The target is the long-chain acyl-CoA thioesterase FadM from Pseudomonadota.

Target sequence: MLSFPISIVPDDIDFMGHVNNARYLGWVQDAVLAHWRKLAPADEVAAKAWVALKHEITYRKPAFLDDDVIAETVLEKIAGARSFYNTVIKRGEDVLAEVKSMWCCIDSTTLRPSRINKDVAEKHFGLSKD

Starting minibinder sequence: SLAEKFREMAEEIGEAVEWALKEEDPEAEWDIRVEALSDNVFRIILTNRETGEVYAFDAFFADHGGKVTRHFGFIPNPEALLQ

Folding the sequences together gives this model.
Amino acid sequence: MLSFPISIVPDDIDFMGHVNNARYLGWVQDAVLAHWRKLAPADEVAAKAWVALKHEITYRKPAFLDDDVIAETVLEKIAGARSFYNTVIKRGEDVLAEVKSMWCCIDSTTLRPSRINKDVAEKHFGLSKD
Amino acid sequence: SLAEKFREMAEEIGEAVEWALKEEDPEAEWDIRVEALSDNVFRIILTNRETGEVYAFDAFFADHGGKVTRHFGFIPNPEALLQ
Repeated sequence: MLSFPISIVPDDIDFMGHVNNARYLGWVQDAVLAHWRKLAPADEVAAKAWVALKHEITYRKPAFLDDDVIAETVLEKIAGARSFYNTVIKRGEDVLAEVKSMWCCIDSTTLRPSRINKDVAEKHFGLSKD
Repeated sequence: SLAEKFREMAEEIGEAVEWALKEEDPEAEWDIRVEALSDNVFRIILTNRETGEVYAFDAFFADHGGKVTRHFGFIPNPEALLQ
């Protein structure tokens, strides 16, 4: 699990006085990509790009301008060229949102499907299965 | 044109995603549609022909002095990516 701090700016706040729910998707994508970049070898980061295919978001509580918000991200599994992430958006002990995401990996240069190397999955993410 | 090149790249990405989805279900057939939202932003839509299931995402492309930058997924403020 990796924590990713969230920046909330006044433009994120809607007329209801809380963060616009659509902003949560940007947080999730940033957190997943930060997780990948931190844990994967530099040559893998350079070689691969990720397409977000699906986010299933459950909104529990609103976020406000002065909140200290973090995203906690876990790579749950890899299936070929697809990766599945769980992200929890939190304010202290409060869960603000729970997110399940599916991503597809492509080669940055050729734009063809690319799989995460088994050694990378095991050594860098702690996964033992495709 | 540059927009035409970006559209072709979006189509290739749609095919790559289809390939990845077919790893799970090799008999699935997907329709791929690419919609230009701007010169730099393309929406890629895959629809399963049998079930009607849809995957959609946006691709951003920009040329910065001959280097093409790419961003995929949810793109709420594509103009910020041009900076």

Every structure described here, and every gain, loss or tie, is estimated by computation rather than measured.

What happens when the binder's first helix takes the substitution Ala20Tyr? It is predicted to diminish binding sharply. Ala20 only grazes the target's Ala81, Arg82 and Cys104, and with tyrosine there the binder cannot be placed reliably. The likely reason is that the gap admits a methyl group but not an aromatic ring.

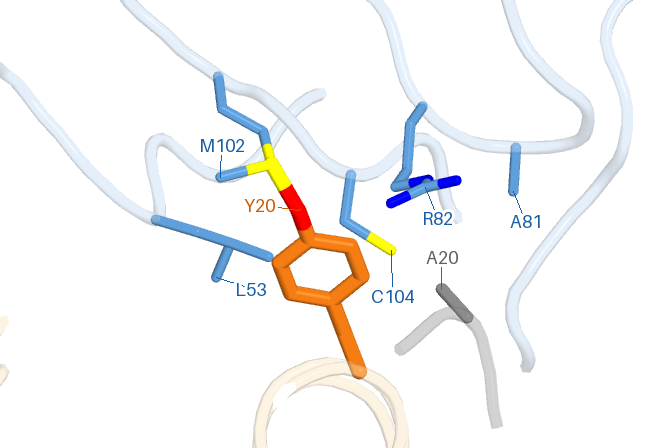
Ala20Tyr near the target's Ala81, Arg82 and Cys104, with the old side chain gray, the new one orange and target residues blue. Throughout, dashed lines are the polar contacts of just the one model drawn; the text goes by what most predictions agree on, which may be fewer bonds.

And what about Phe74His, in a binder loop? This is predicted to be neutral, so phenylalanine stays. Phe74 rests against the target's Ala22 and Leu25 and forms a backbone hydrogen bond with Gln29. Histidine keeps only the Leu25 contact, which suggests that a more polar ring can serve here.

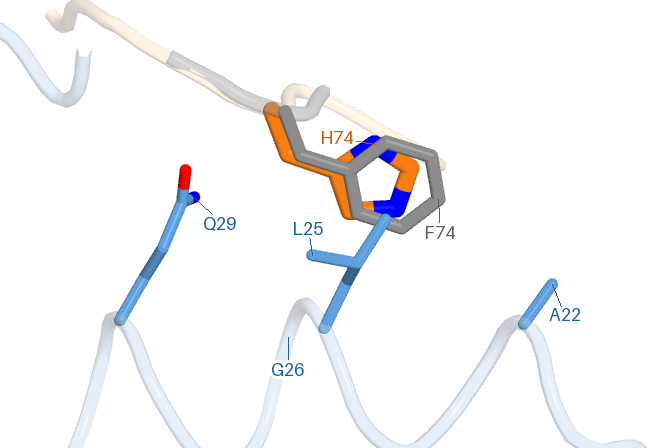
Phe74His beside the target's Ala22, Leu25 and Gln29.

What does Glu35Asp do in the binder's first strand? The modelled interaction gets much stronger, and this variant becomes the best design so far. Neither acid touches the target consistently, so local contacts do not explain the gain. Elsewhere, the binder's Ala20 gains a backbone hydrogen bond to the target's Arg82, while its Glu23 and Glu24 settle against the target's Gly80 and Ala79. The binder's Phe72 leaves the target's Ile106, and its Phe74 loses the bond to Gln29. The effect may be indirect, through how the binder sits.

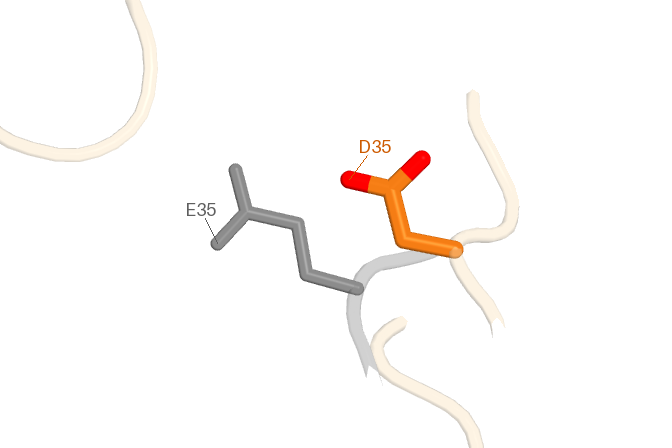
Glu35Asp, with no target residue close enough to be drawn.

With Asp35 carried forward, how does Met9Ile fare in the first helix? It is far inferior by the score. Both side chains lie against the target's Leu111, but the binder's Glu23 and Glu24 lose their new contacts with the target's Gly80 and Ala79. Perhaps the branched, stiffer isoleucine seats the helix less well than flexible methionine.

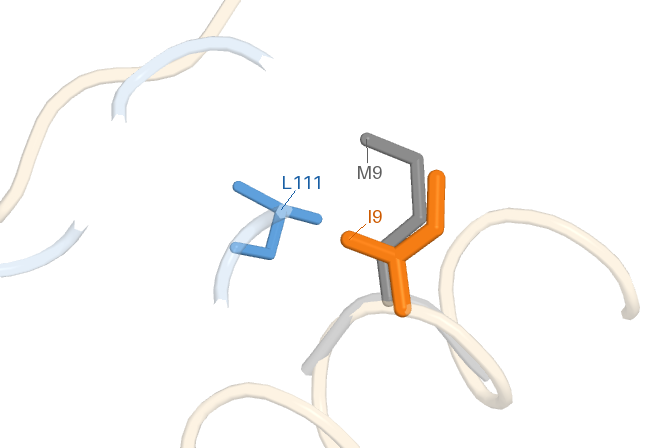
Met9Ile next to the target's Leu111.

What follows from Glu23Ile, further along that helix? The modelled interaction gets weaker. Glu23 touches the target's Gly80, hydrogen-bonds to the backbone of Ala81 and forms a salt bridge with Arg115. Isoleucine keeps only the Gly80 contact, and the binder's Ala20 loses its bond to the target's Arg82. A hydrocarbon side chain seems poorly suited to this polar, positively charged patch.

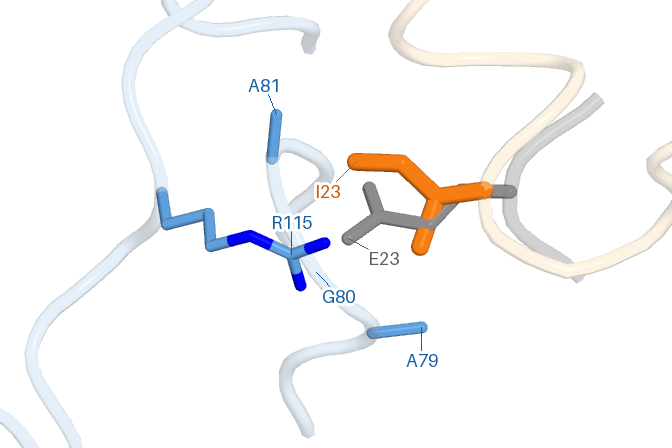
Glu23Ile with the target's Gly80, Ala81 and Arg115.

How does the binder's third strand respond to Tyr55His? The substitution is predicted to be strongly deleterious. Tyrosine spreads across the target's Leu53, Lys54 and Met102, whereas histidine reaches only Leu53, adding a hydrogen bond to its backbone. That bond apparently cannot repay the lost coverage of a largely hydrophobic surface.

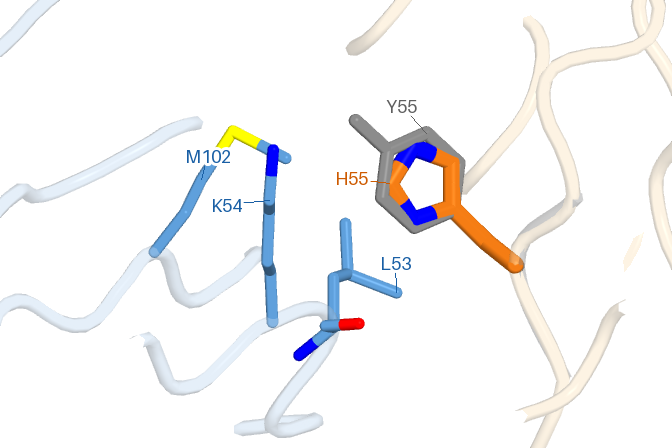
Tyr55His against the target's Leu53, Lys54 and Met102.

Back on the first helix, what comes of Glu12Ile? It is predicted to diminish binding. Glu12 merely brushes the target's Thr110 and Leu111, while isoleucine sits against Leu111 and Arg112. Other contacts rearrange: the binder's Phe72 gains the target's Ala49 and Ile106, but its Arg70 loses Leu111 and its Phe74 loses Ala52. Closer packing at one position need not help the whole interface.

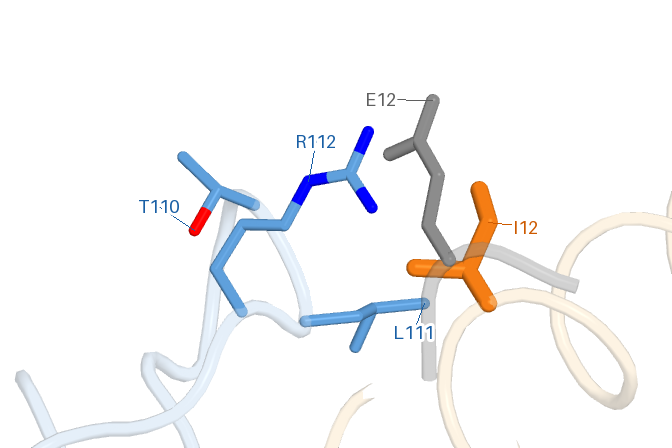
Glu12Ile near the target's Thr110, Leu111 and Arg112.

What is the effect of Glu24Asn in the same helix? The score is essentially unchanged, and glutamate is retained. Glu24 lies against the target's Ala79 and Arg82, while asparagine hydrogen-bonds to Arg82. An uncharged polar partner for this arginine appears to be enough.

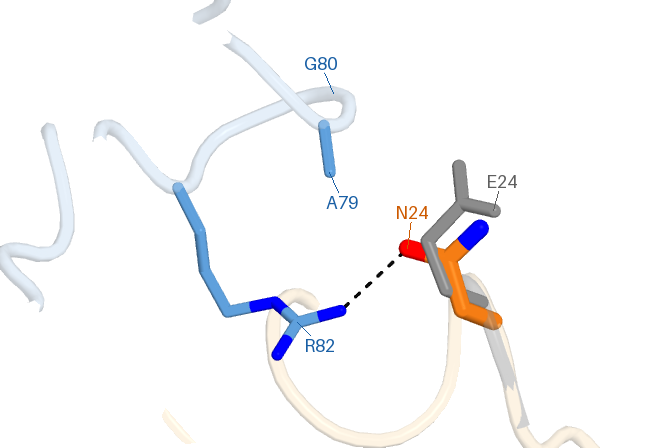
Glu24Asn beside the target's Ala79 and Arg82.

What if helix and strand change together, in Glu12Arg/Tyr55Arg? This variant is inferior by the score. The binder's Arg12 makes fuller contact with the target's Leu111 than glutamate does. Its Arg55 touches and hydrogen-bonds to the target's Leu53, but gives up Met102 and brings a positive charge close to Lys54. Repulsion and lost packing are plausible causes, although the two substitutions are not tested separately.

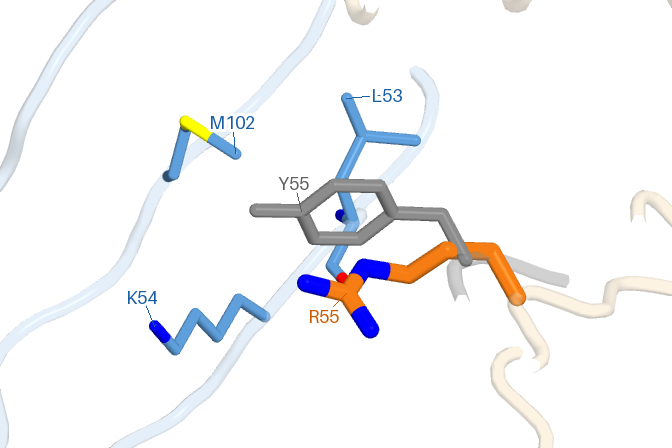
Tyr55Arg with the target's Leu53, Lys54 and Met102.

How about shortening a helix side chain with Glu23Asp? The predicted effect is neutral, and the substitution is not kept. Aspartate only skims the target's Ala79, Gly80 and Arg82, without glutamate's bonds to Ala81 and Arg115. Those particular bonds therefore look dispensable. Given the isoleucine result, an acidic or polar group near the target's arginines may matter more than its exact partner.

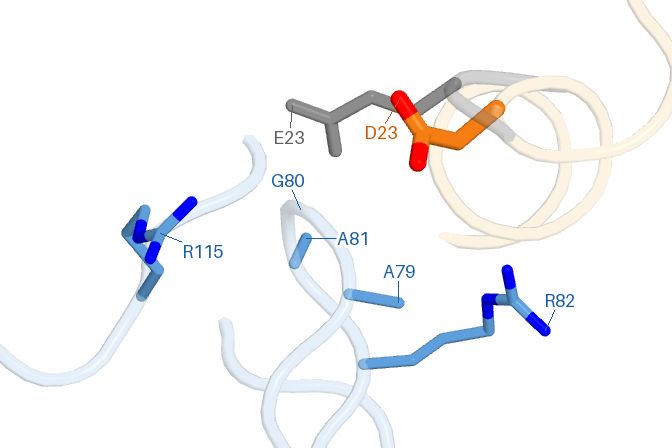
Glu23Asp near the target's Gly80, Ala81, Arg82 and Arg115.

What do we get from Ala16Arg/Leu21Gly, both in the first helix? The modelled interaction gets far weaker. Ala16 normally nestles against the target's Arg112 and Pro113, and Leu21 lightly touches Leu53, Arg82 and Met102, but this variant has no dependable placement. Arginine could crowd and repel the target's Arg112, and glycine could loosen the helix; either might be responsible.

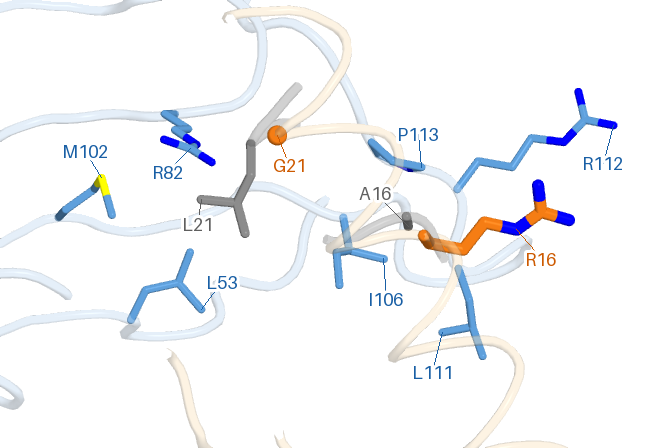
Ala16Arg/Leu21Gly among the target's Leu53, Arg82, Met102, Arg112 and Pro113.

Where does Ala20Asp/Tyr55Ile take the design? It is predicted to be highly deleterious. No convincing complex emerges to replace the one in which the binder's Ala20 bonds to the target's Arg82 and its Tyr55 covers Leu53, Lys54 and Met102. Aspartate may force a charge into a tight space, while isoleucine removes a broad ring. Their shares of the loss are unknown.

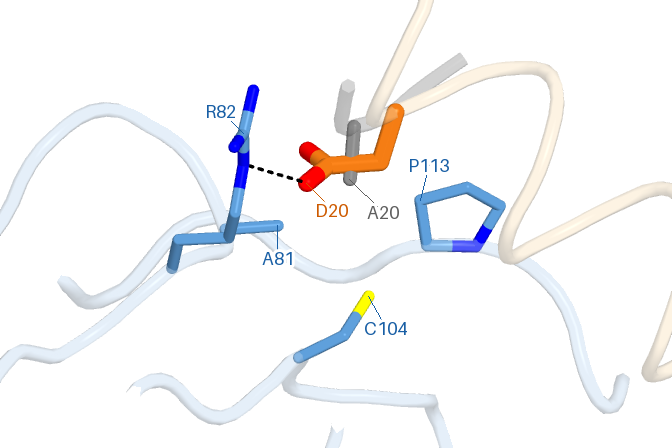
Ala20Asp near the target's Ala81, Arg82, Cys104 and Pro113.

What happens with Trp19Phe/Phe57Leu, in the first helix and third strand? Predicted binding stays about level, and neither substitution is adopted. At binder position 19, phenylalanine keeps tryptophan's contact with the target's Pro113 but loses Arg115. At position 57, leucine keeps the target's Val51 but loses Leu53. Somewhat smaller side chains seem tolerable here, perhaps because both remain hydrophobic.

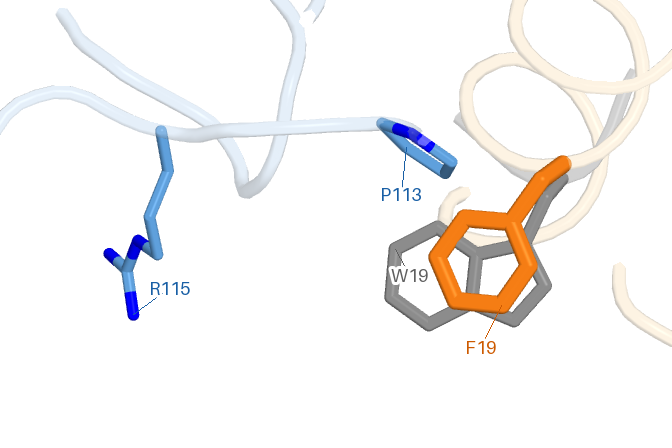
Trp19Phe with the target's Pro113 and Arg115.

And if the helix carries Ala20Asp/Glu23Asn? The pair is predicted to diminish binding greatly. The binder's position becomes uncertain, leaving no trustworthy counterpart to the contacts that Ala20 and Glu23 make around the target's Gly80, Ala81 and Arg82. Asn23 may contribute, but every variant that enlarges Ala20 has behaved this way, which points to a lack of room.

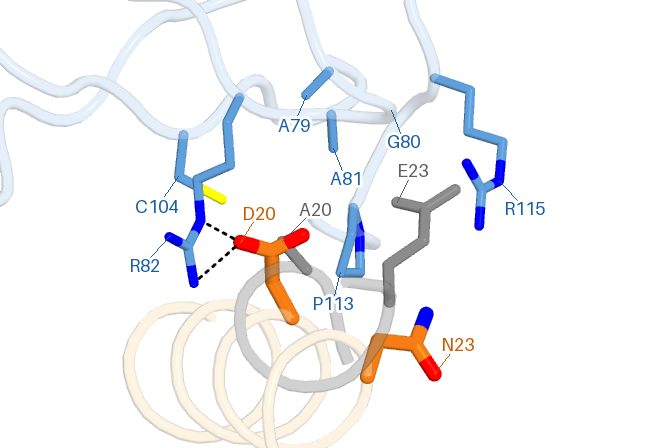
Ala20Asp/Glu23Asn beside the target's Gly80, Ala81, Arg82 and Arg115.

Returning to the binder's loop, what does Phe74Ser do? The modelled interaction weakens. In the best design so far, Phe74 lies against the target's Leu25 and the strand from Ala52 to His55. Serine trades this packing for hydrogen bonds to Gln29 and His55. Since histidine is tolerated in the starting design, the site probably values the bulk of a ring over additional hydrogen bonds.

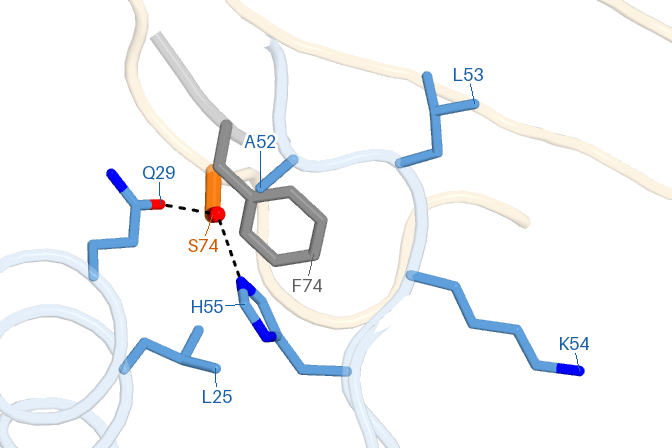
Phe74Ser with the target's Leu25, Gln29 and Ala52 to His55.

How does that loop take Phe74Asn/Pro76Met? The variant is markedly inferior by the score. The binder shifts on the target, and Asn74 makes a backbone-to-backbone hydrogen bond with the target's Ala52 in place of the ring's broad packing. Pro76 just reaches the target's Leu25, whereas methionine finds no lasting partner. Losing the ring and losing proline's rigidity could both contribute.

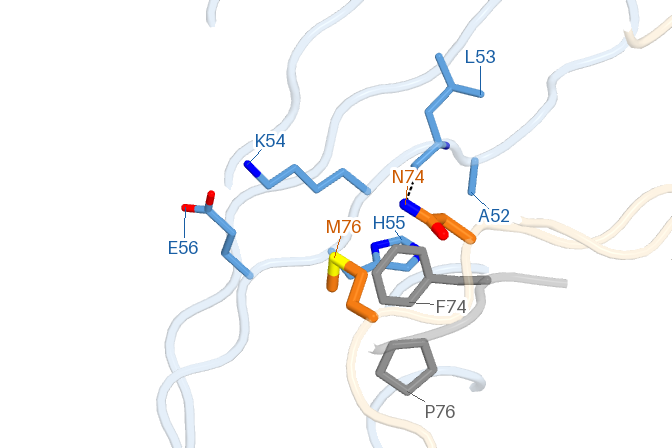
Phe74Asn/Pro76Met near the target's Ala52 to Glu56, with the old binder laid onto the new pose.

What is the result of Glu23Gly/Tyr55Leu? It is predicted to be deleterious. Glycine gives up glutamate's contacts with the target's Gly80, Ala81 and Arg115, and leucine hardly reaches the target's Leu53 and Met102. A salt bridge appears between the binder's Glu53 and the target's Lys54, but seemingly does not offset the weakening of two sites at once.

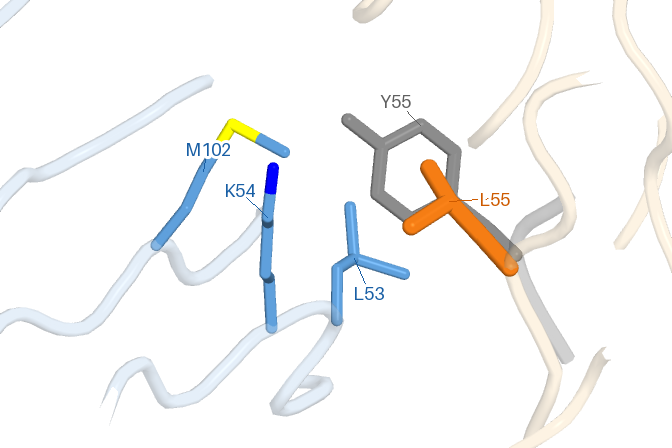
Tyr55Leu beside the target's Leu53, Lys54 and Met102.

What about Glu12Arg/Arg70Met, in the first helix and fourth strand? The pair is predicted to boost binding and becomes the best design so far. Arg12 leans on the target's Leu111, which glutamate only brushes. Met70 keeps the old arginine's contact with Leu111 while giving up a hydrogen bond to the backbone of the target's Ser108. Methionine and the hydrocarbon stem of Arg12 may make a better nonpolar surround for that leucine, but neither substitution can be credited alone.

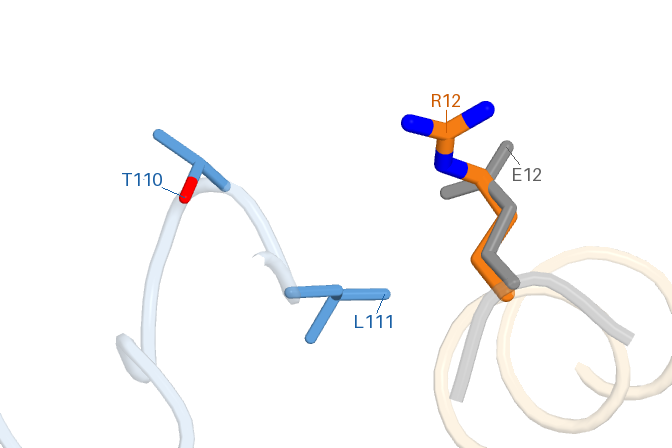
Glu12Arg next to the target's Thr110 and Leu111.

The best design overall carries Glu12Arg/Glu35Asp/Arg70Met. It is far superior to the starting design by the score, and its interface is predicted with confidence.

Final sequence: SLAEKFREMAERIGEAVEWALKEEDPEAEWDIRVDALSDNVFRIILTNRETGEVYAFDAFFADHGGKVTMHFGFIPNPEALLQ

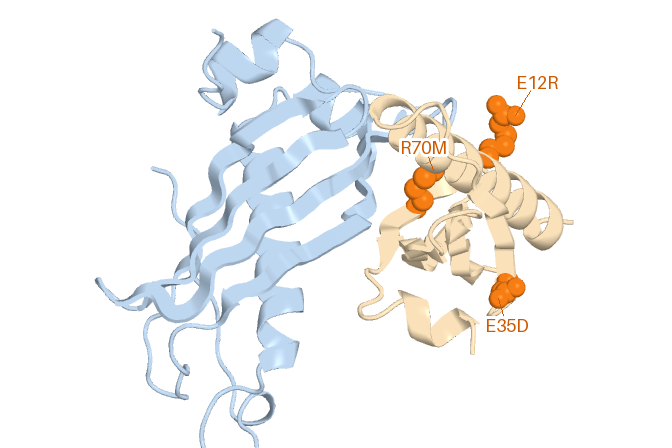
The final complex, with the target pale blue, the binder pale orange and the side chains that differ from the start as orange spheres.

So what does FadM want from a binder? The predictions favor hydrophobic coverage of the target's strands, with binder Tyr55 over Leu53 and Met102, Phe57 over Val51 and Leu53, Val17 against Leu53 and Cys104, and Phe72 on Trp50 and Val51. They also favor a ring at binder position 74, beside the target's Leu25 and Ala52 to His55. The target's Leu111 is best served by the binder's Met9, Arg12, Ile13 and Met70, and its Pro113 by Ala16 and an aromatic residue at position 19.

Around the target's Gly80 to Arg82, the predictions favor alanine at binder position 20, an acid at 23 and an acid or amide at 24. They also favor Asp35, although it makes no steady contact. They argue against enlarging the binder's Ala20, putting isoleucine at 9, 12 or 23, and trading the packing of Tyr55 or Phe74 for hydrogen bonds.